Engineer: A tryptophan sits in this site on a bacterial glutathione S-transferase family protein, among helices and loops that carry tyrosines and charged residues. The binder is a 93-residue minibinder.

The target sequence is: MTENIILWGATTGRAMRAHWVLQEFSLPYETKPIGPRTGETQTAEYLAINPKGKVPTLQHGDLILTESVAILGYVTQNFDTPPDFFVPYDRYGKARLDEWSAFIAMELDAHSLYTMRRHGDLHKIYGRAPMAVDSAKEYFLKQFNAVIPGVLESQPYLMGDVLSSADILLLTCIDWALSYKIELSPLALGYQQRLHARKAYQDAYRLCYLTD

The starting binder is: DNSENDTPDQQFVKGMILMFLQSLVEAIKQLMAKIENSGMDEGMKQLALKLLEAALEEAKKLLKVAEKNGNVDIKKLKDVLDAYQFAADKLAQ

The predicted pose of the binder on its target:
């Protein structure tokens, strides 16, 4: 792969996913650390790149790719897998990864954490809705507690003994939830601490949250 | 009132910084306990524990500053993370 990678986005959990996977794969990339609510995503220039006005956006050669889940898939499927990262190679593993990815992105992120953000943090834009925020928190905990502790009790990562993109999706939701003071089990906190210890996570975190 | 002092993006970043620093303080404590109970060379064990004690105190200071104003000294944070990584690498050997 000889083309330059450009990653647009910073200061959100969804942008963190793209930073983190690029660091895990040791891929050089140029950062455009625009924030989602700084006005930078609403310029004519950026909307020509991503008309949805969101981050992250990855550019690689002629490809302009949006959606953090799609970016994770692109990076993990099209570059050499590092020895401490797992990419499923068979149909059952691929199906299980898709199942985790859809569950985390839709139920833990979009329906839960983003609802809390939209009507909590962003209430001046979207309107205050305290009952919707409370319901989204309850839904997060119900969905999280139904499946995550059981898996982490028996293995260190969602897909086994080695980190995968499913863990990148989950941990960025855990970090987000904990920043909202949502209480999680000791198993989830231990999992978080193991993943925070990874150099790739720390380097991505610095680029995503500590710029400027 | 958040609307007068910080934007929603600034508030989110502040929350992520606080979450990270709190997790880092706990991670340093846990690594110190693992090293203390390890079979690591005693000279290297004492060096690593001394570095982590200094890193723990610096991480606690960074957390207090971030709690007050949402800011973190990136150079000092890097120093803490470097000390953590050095000690973790020695334990893995």
């Amino acid at each position: 792969m000889t083309e330059n990678i450009i990653l647009w986005g910073a200061t959100t959990g969804r942008a963190m996913r793209a930073h983190w996977v690029l660091q895990e794969f040791s891929l050089p990339y140029e950062t455009k650390p625009i924030g989602p609510r700084t006005g930078e995503t609403q310029t004519a220039e950026y909307l020509a790149i991503n008309p949805k006005g969101k981050v992250p956006t990855l550019q690689h050669g002629d490809l302009i790719l949006t959606e953090s889940v799609a970016i994770l898939g692109y990076v993990t499927q099209n570059f050499d897998t590092p020895p401490d990262f797992f990419v499923p190679y068979d149909r059952y593993g691929k199906a299980r990864l898709d199942e985790w990815s859809a569950f985390i992105a839709m139920e833990l992120d979009a329906h839960s954490l983003y609802t809390m953000r939209r009507h909590g943090d962003l209430h001046k834009i979207y309107g205050r809705a305290p009952m919707a925020v409370d319901s989204a928190k309850e839904y997060f905990l119900k969905q999280f507690n139904a499946v995550i502790p059981g898996v982490l009790e028996s293995q260190p990562y969602l897909m086994g003994d080695v980190l995968s993109s499913a863990d990148i999706l989950l941990l960025t939701c855990i970090d987000w939830a904990l920043s909202y003071k949502i209480e999680l089990s000791p198993l989830a906190l231990g999992y978080q601490q193991r993943l925070h210890a990874r150099k790739a996570y720390q380097d991505a975190y610095r680029l995503c949250y500590l710029t400027d | 009132d958040n609307s007068e002092n910080d934007t929603p993006d600034q508030q989110f970043v502040k929350g992520m910084i606080l979450m990270f620093l709190q997790s880092l303080v706990e991670a340093i404590k846990q690594l110190m306990a693992k090293i203390e109970n390890s079979g690591m060379d005693e000279g290297m064990k004492q060096l690593a524990l001394k570095l982590l004690e200094a890193a723990l105190e610096e991480a606690k200071k960074l957390l207090k500053v971030a709690e007050k104003n949402g800011n973190v000294d990136i150079k000092k944070l890097k120093d803490v993370l470097d000390a953590y990584q050095f000690a973790a690498d020695k334990l893995a050997q």

How do they meet?

Analyst: Every structure and binding outcome here comes from prediction, with nothing measured. The binder's first helix supplies most of the interface: F12 lies against that tryptophan, target W176, D9 meets target R37, and F20 rests on target H196, Y201 and Y205. The third helix touches target Q202 and L210.

Engineer: What happens with S3Q+M19K, in the binder's opening loop and first helix?

Analyst: The modelled interface deteriorates sharply, and the start remains the running best. S3 has no stable contact, while M19 lies against target D175, L178, S179 and H196. Burying a lysine's charge there may be costly, but this candidate cannot be placed reliably, so no new contacts confirm that.

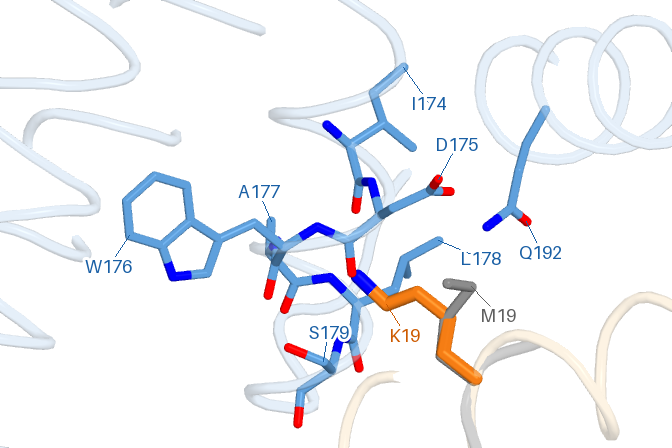
M19K is overlaid on the earlier pose near target D175, W176, L178 and S179, with the old side chain gray, the new one orange and target residues blue. In every panel, a dashed line is a polar contact in that particular model; only those that persist from model to model count as bonds in the text.

Engineer: And L81N, in the third helix?

Analyst: That swap is predicted to strengthen binding greatly, and it becomes the running best. Asparagine keeps leucine's contact with target Q202, and its amide adds a hydrogen bond to target R206. Engaging that arginine plausibly helps, though distant contacts shift too: binder D9 trades its bond to the backbone of target R37 for a salt bridge.

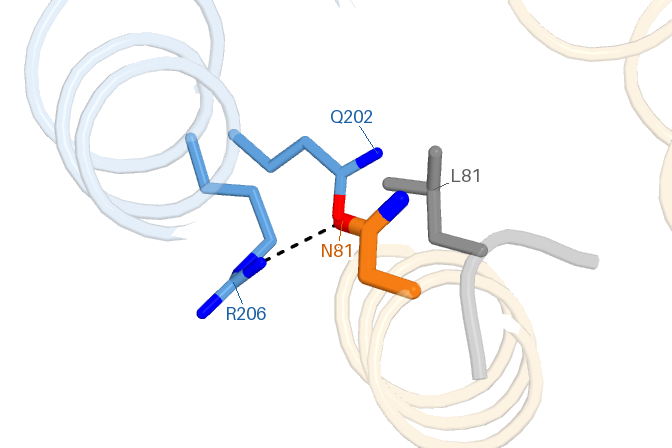
L81N is shown beside target Q202 and R206.

Engineer: How about A27T+K78Y, in the first and third helices?

Analyst: Predicted binding weakens, so neither is kept. Threonine, like alanine, only grazes target Q193. Tyrosine removes a positive charge near target R206 and hydrogen bonds to target D203, which looks favorable, but binder S23 loses its hydrogen bonds to target Q193. That loss may outweigh the gain.

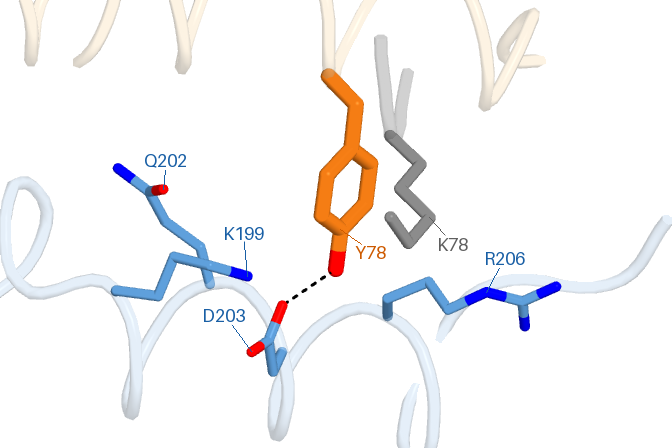
K78Y is shown with target Q202, D203 and R206.

Engineer: What does M19V+I74K do in those same helices?

Analyst: The modelled interface improves, and both swaps join the running best. The compact valine retains methionine's contacts with target D175, L178 and S179. Lysine keeps isoleucine's contact with target L210, bonds to its backbone and reaches target R206. A long chain with a polar tip may suit that loop, although the credit cannot be divided. Binder D9 also returns to its backbone bond with target R37.

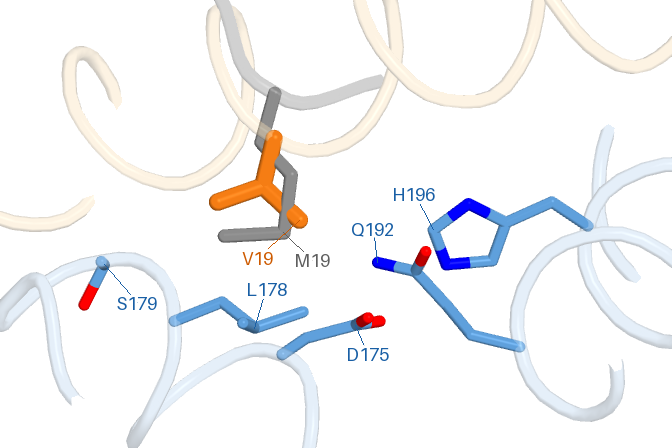
M19V appears with target D175, L178 and S179.

Engineer: And the candidate with L24H+N81K?

Analyst: It is expected to weaken binding and is dropped. Position 24, on the first helix, only brushes the target with either residue. Lysine at 81 bonds to target Q202 but gives up the bond to target R206, a poor partner for another positive charge. Binder L77 also loses target Y205. Either loss could contribute.

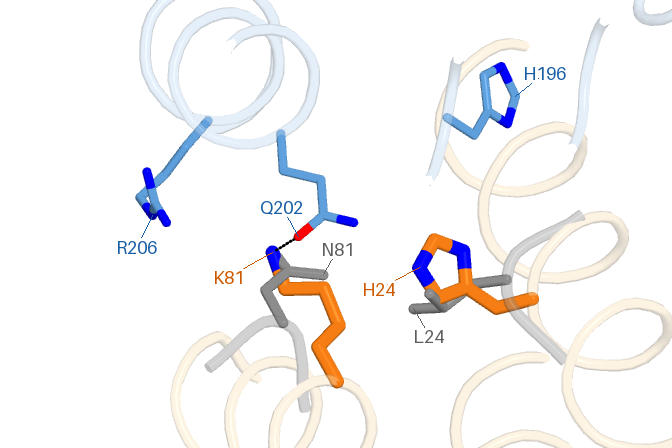
L24H+N81K is shown with target H196, Q202 and R206.

Engineer: What about V19M+F20M, neighbors on the first helix?

Analyst: The modelled interface deteriorates, leaving the running best unchanged. Methionine at 19 adds target Q192 and H196. However, F20 touches target H196, Y201, Q202 and Y205, and its replacement keeps only Y205. A flexible chain probably fills this aromatic patch less well than a ring, though binder D9 also loses its hold on target P36 and R37.

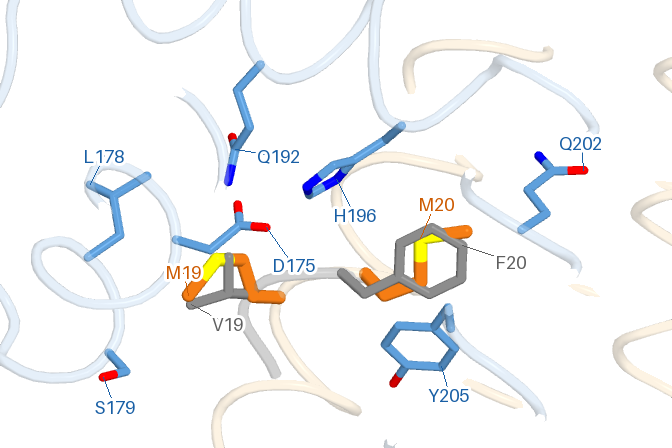
V19M+F20M is drawn with target D175, L178, H196 and Y205.

Engineer: How does F12R+L77I fare, in the first and third helices?

Analyst: Predicted binding is about the same, and neither swap is carried forward. Arginine gives up the ring's contacts with target G13, W176 and Y209 and bonds to the backbone of target T11, near the like charges of target R37 and R117. Position 77 moves from target Y205 to L210. New salt bridges, from binder D9 to target R37 and binder K74 to target D212, may compensate.

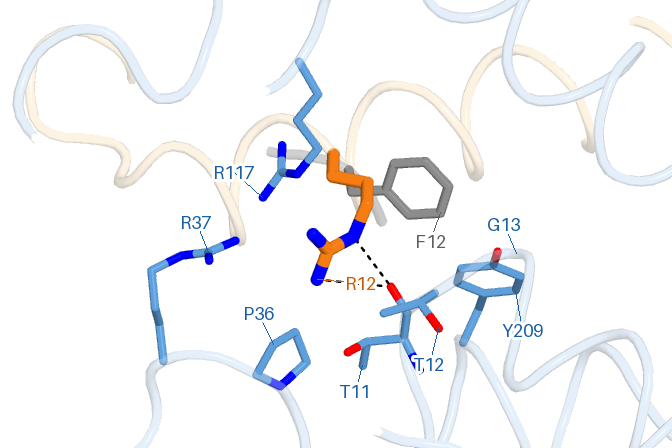
F12R appears among target T11, T12, R37 and R117.

Engineer: And D9I alone, early in the first helix?

Analyst: The modelled interface deteriorates severely, so D9 stays. Aspartate touches target P36 and R37 and hydrogen bonds to the R37 backbone. Isoleucine rests against target T11, G35 and P36, but its side chain can form neither that bond nor the alternative salt bridge. This loop appears to need a polar partner.

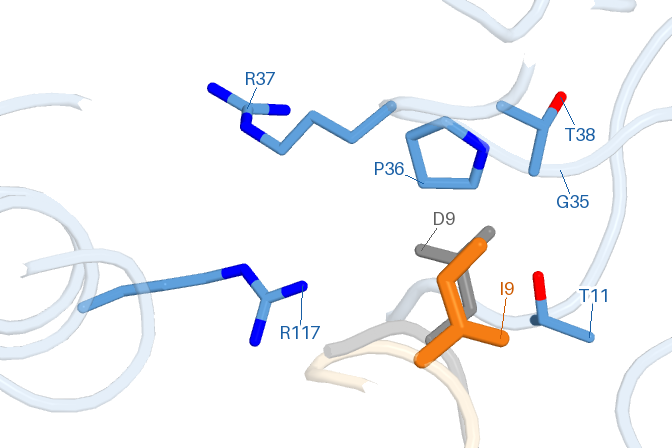
D9I is shown with target T11, G35, P36 and R37.

Engineer: What comes of F20Y+N81D?

Analyst: There is little change in predicted binding, and the running best stands. Tyrosine preserves the ring's contacts and adds a hydrogen bond to target Q202. Aspartate turns the hydrogen bond with target R206 into a salt bridge, while binder K74 loses touch with that arginine. The new polar contacts may only repay the cost of shedding water.

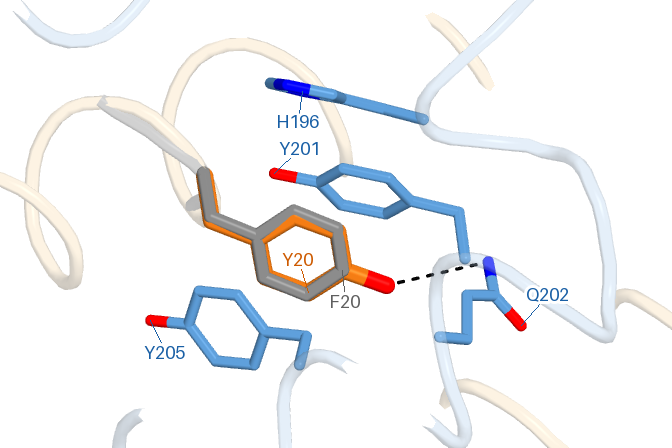
F20Y is drawn with target H196, Y201, Q202 and Y205.

Engineer: And P8D+V19M, both in the first helix?

Analyst: Together they are predicted to weaken binding and are set aside. Proline rests on target L122, whereas aspartate merely skims target D121 and K124. Methionine exchanges target S179 for H196. As in the other V19M candidate, binder D9 loses its backbone bond to target R37 with no salt bridge in return. That casts suspicion on methionine without isolating it.

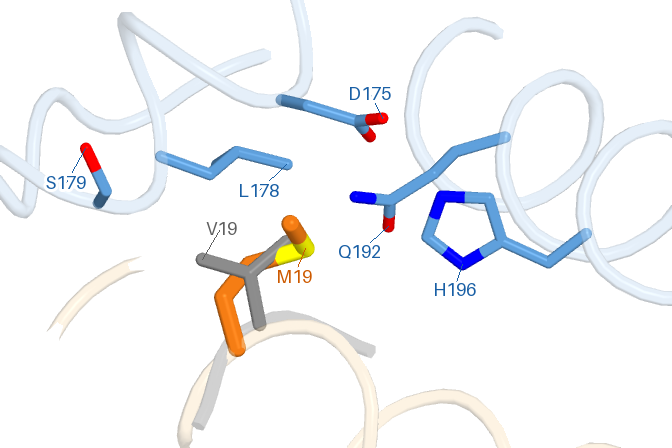
V19M appears beside target D175, L178, S179 and H196.

Engineer: What about A27I+N81I?

Analyst: The modelled interface improves, making this the running best. Where alanine hardly reaches target Q193, isoleucine lies against Q193, H196 and A197. Isoleucine at 81 loses the hydrogen bond but touches both target Q202 and R206, whose side chains offer nonpolar stretches. Binder K74 and K78 also gain backbone bonds to target T211 and L210, respectively. Fuller packing is a plausible cause, with neither swap separable.

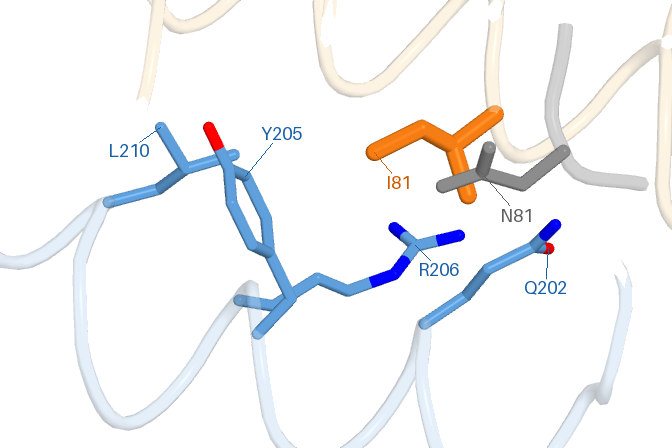
N81I is shown with target Q202, Y205, R206 and L210.

Engineer: How does K78R compare?

Analyst: Predicted binding holds about level, so lysine stays. Both residues touch target L210 and bond to its backbone. Arginine adds a salt bridge to target D212, perhaps worth little on a loop where water can compete.

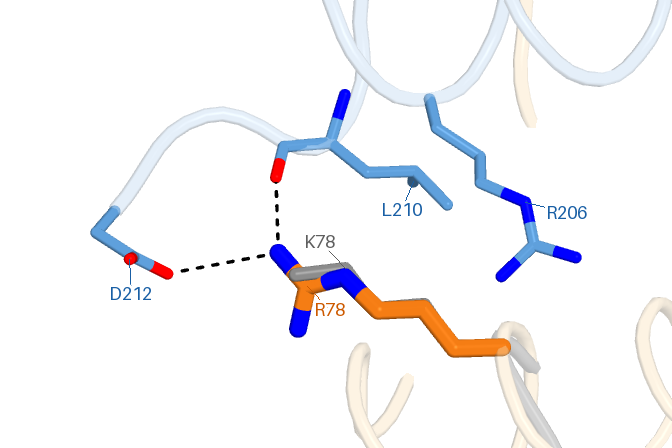
K78R is drawn beside target R206, L210 and D212.

Engineer: And P8D+F12L, early in the first helix?

Analyst: The modelled interface comes out much the same, and the pair is not adopted. Aspartate keeps target L122 but loses R37. Leucine retains only target R117 from the ring's broad footprint, while binder M16 picks up target W176. The contacts do not fully explain why so much lost packing is tolerated.

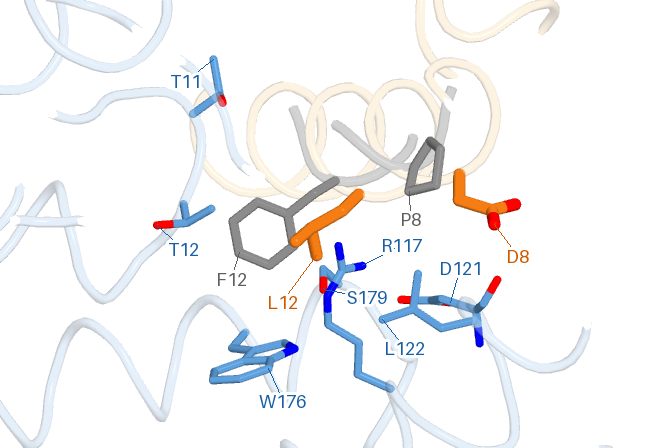
P8D+F12L appears with target R117, D121, L122 and W176.

Engineer: What does I17R+I27N do, farther along that helix?

Analyst: It leaves expected binding roughly unchanged, and both isoleucines stay. Arginine trades contact with target L210 for a bond to the backbone of target Y209. Asparagine lets go of target H196 and A197 but bonds to the backbone of target Q193. Hydrogen bonds seem able to stand in for packing here.

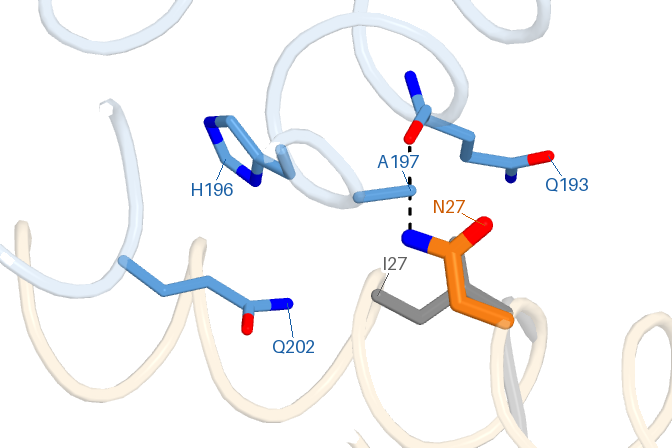
I27N is shown near target Q193, H196 and A197.

Engineer: And F20Y+I27H?

Analyst: This candidate weakens predicted binding and is not kept. Tyrosine touches the same target residues as phenylalanine, this time without a hydrogen bond. Histidine keeps target H196 and A197 but loses Q193, and binder Y84 loses target A197. Since F20Y is tolerated in another pairing, histidine's rigid ring is the likelier cause, though that is unproven.

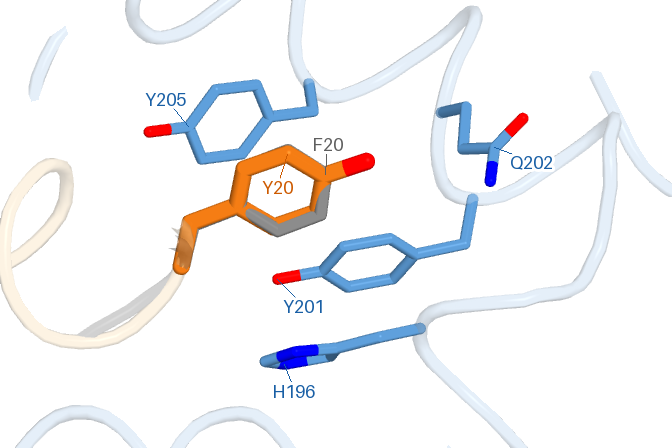
F20Y appears among target H196, Y201 and Y205.

Engineer: What about S23N, midway along the first helix?

Analyst: The modelled interface is about as good as before, and serine stays. Asparagine keeps the bond to target H196, adds one to target Q192 and touches target Q193. Meanwhile binder E26 loses target Q193 and binder Y84 loses target A197, so the gains and losses may cancel.

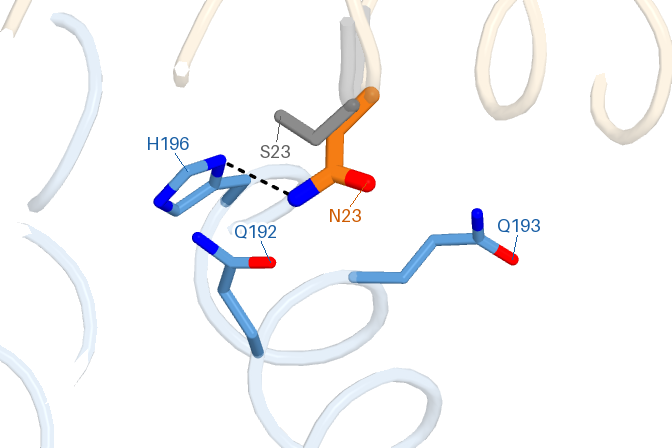
S23N is drawn with target Q192, Q193 and H196.

Engineer: How does F12W+K78E turn out?

Analyst: Predicted binding scarcely moves, and the running best holds. Tryptophan keeps target T12, R117 and W176 but, despite its size, loses T11, G13 and Y209. Glutamate exchanges the backbone bond to target L210 for a salt bridge with target R206, while binder K74 switches from target T211 to D212. These look like comparable polar arrangements.

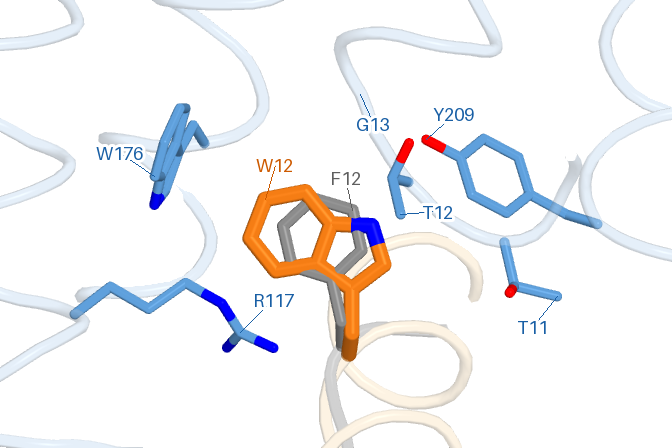
F12W is shown with target T12, R117 and W176.

Engineer: Which design ranks highest overall?

Analyst: The one carrying M19V+A27I+I74K+L81I relative to the start. Its modelled interface is greatly improved and confidently predicted.

Its sequence is: DNSENDTPDQQFVKGMILVFLQSLVEIIKQLMAKIENSGMDEGMKQLALKLLEAALEEAKKLLKVAEKNGNVDKKKLKDVIDAYQFAADKLAQ

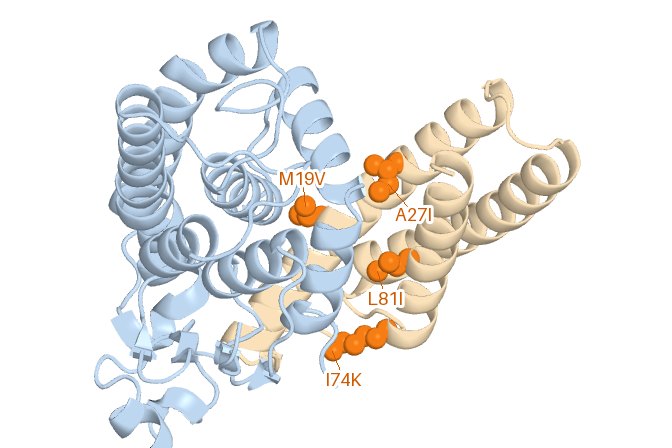
The whole complex shows the target in pale blue and the binder in pale orange, with M19V+A27I+I74K+L81I as orange spheres.

Engineer: So what does this target want from a binder?

Analyst: On the first helix, the predictions favor aspartate at 9 for target R37, a compact nonpolar residue at 19 against target L178, and an aromatic ring at 20 among target H196, Y201 and Y205. They favor isoleucine at 27, with asparagine tolerated, both reaching target Q193. Position 12 accepts varied side chains despite its many contacts.

On the third helix, they favor lysine at 74 beside the target's L210 loop and a residue at 81 that engages both target Q202 and R206, through either polar bonds or packing. They argue most directly against isoleucine at 9. Paired swaps also caution against lysine at 19 or 81, methionine at 19 or 20, histidine at 27 and A27T+K78Y. An extra hydrogen bond or salt bridge often leaves predicted binding where it is, so each has to be weighed against the contacts it displaces.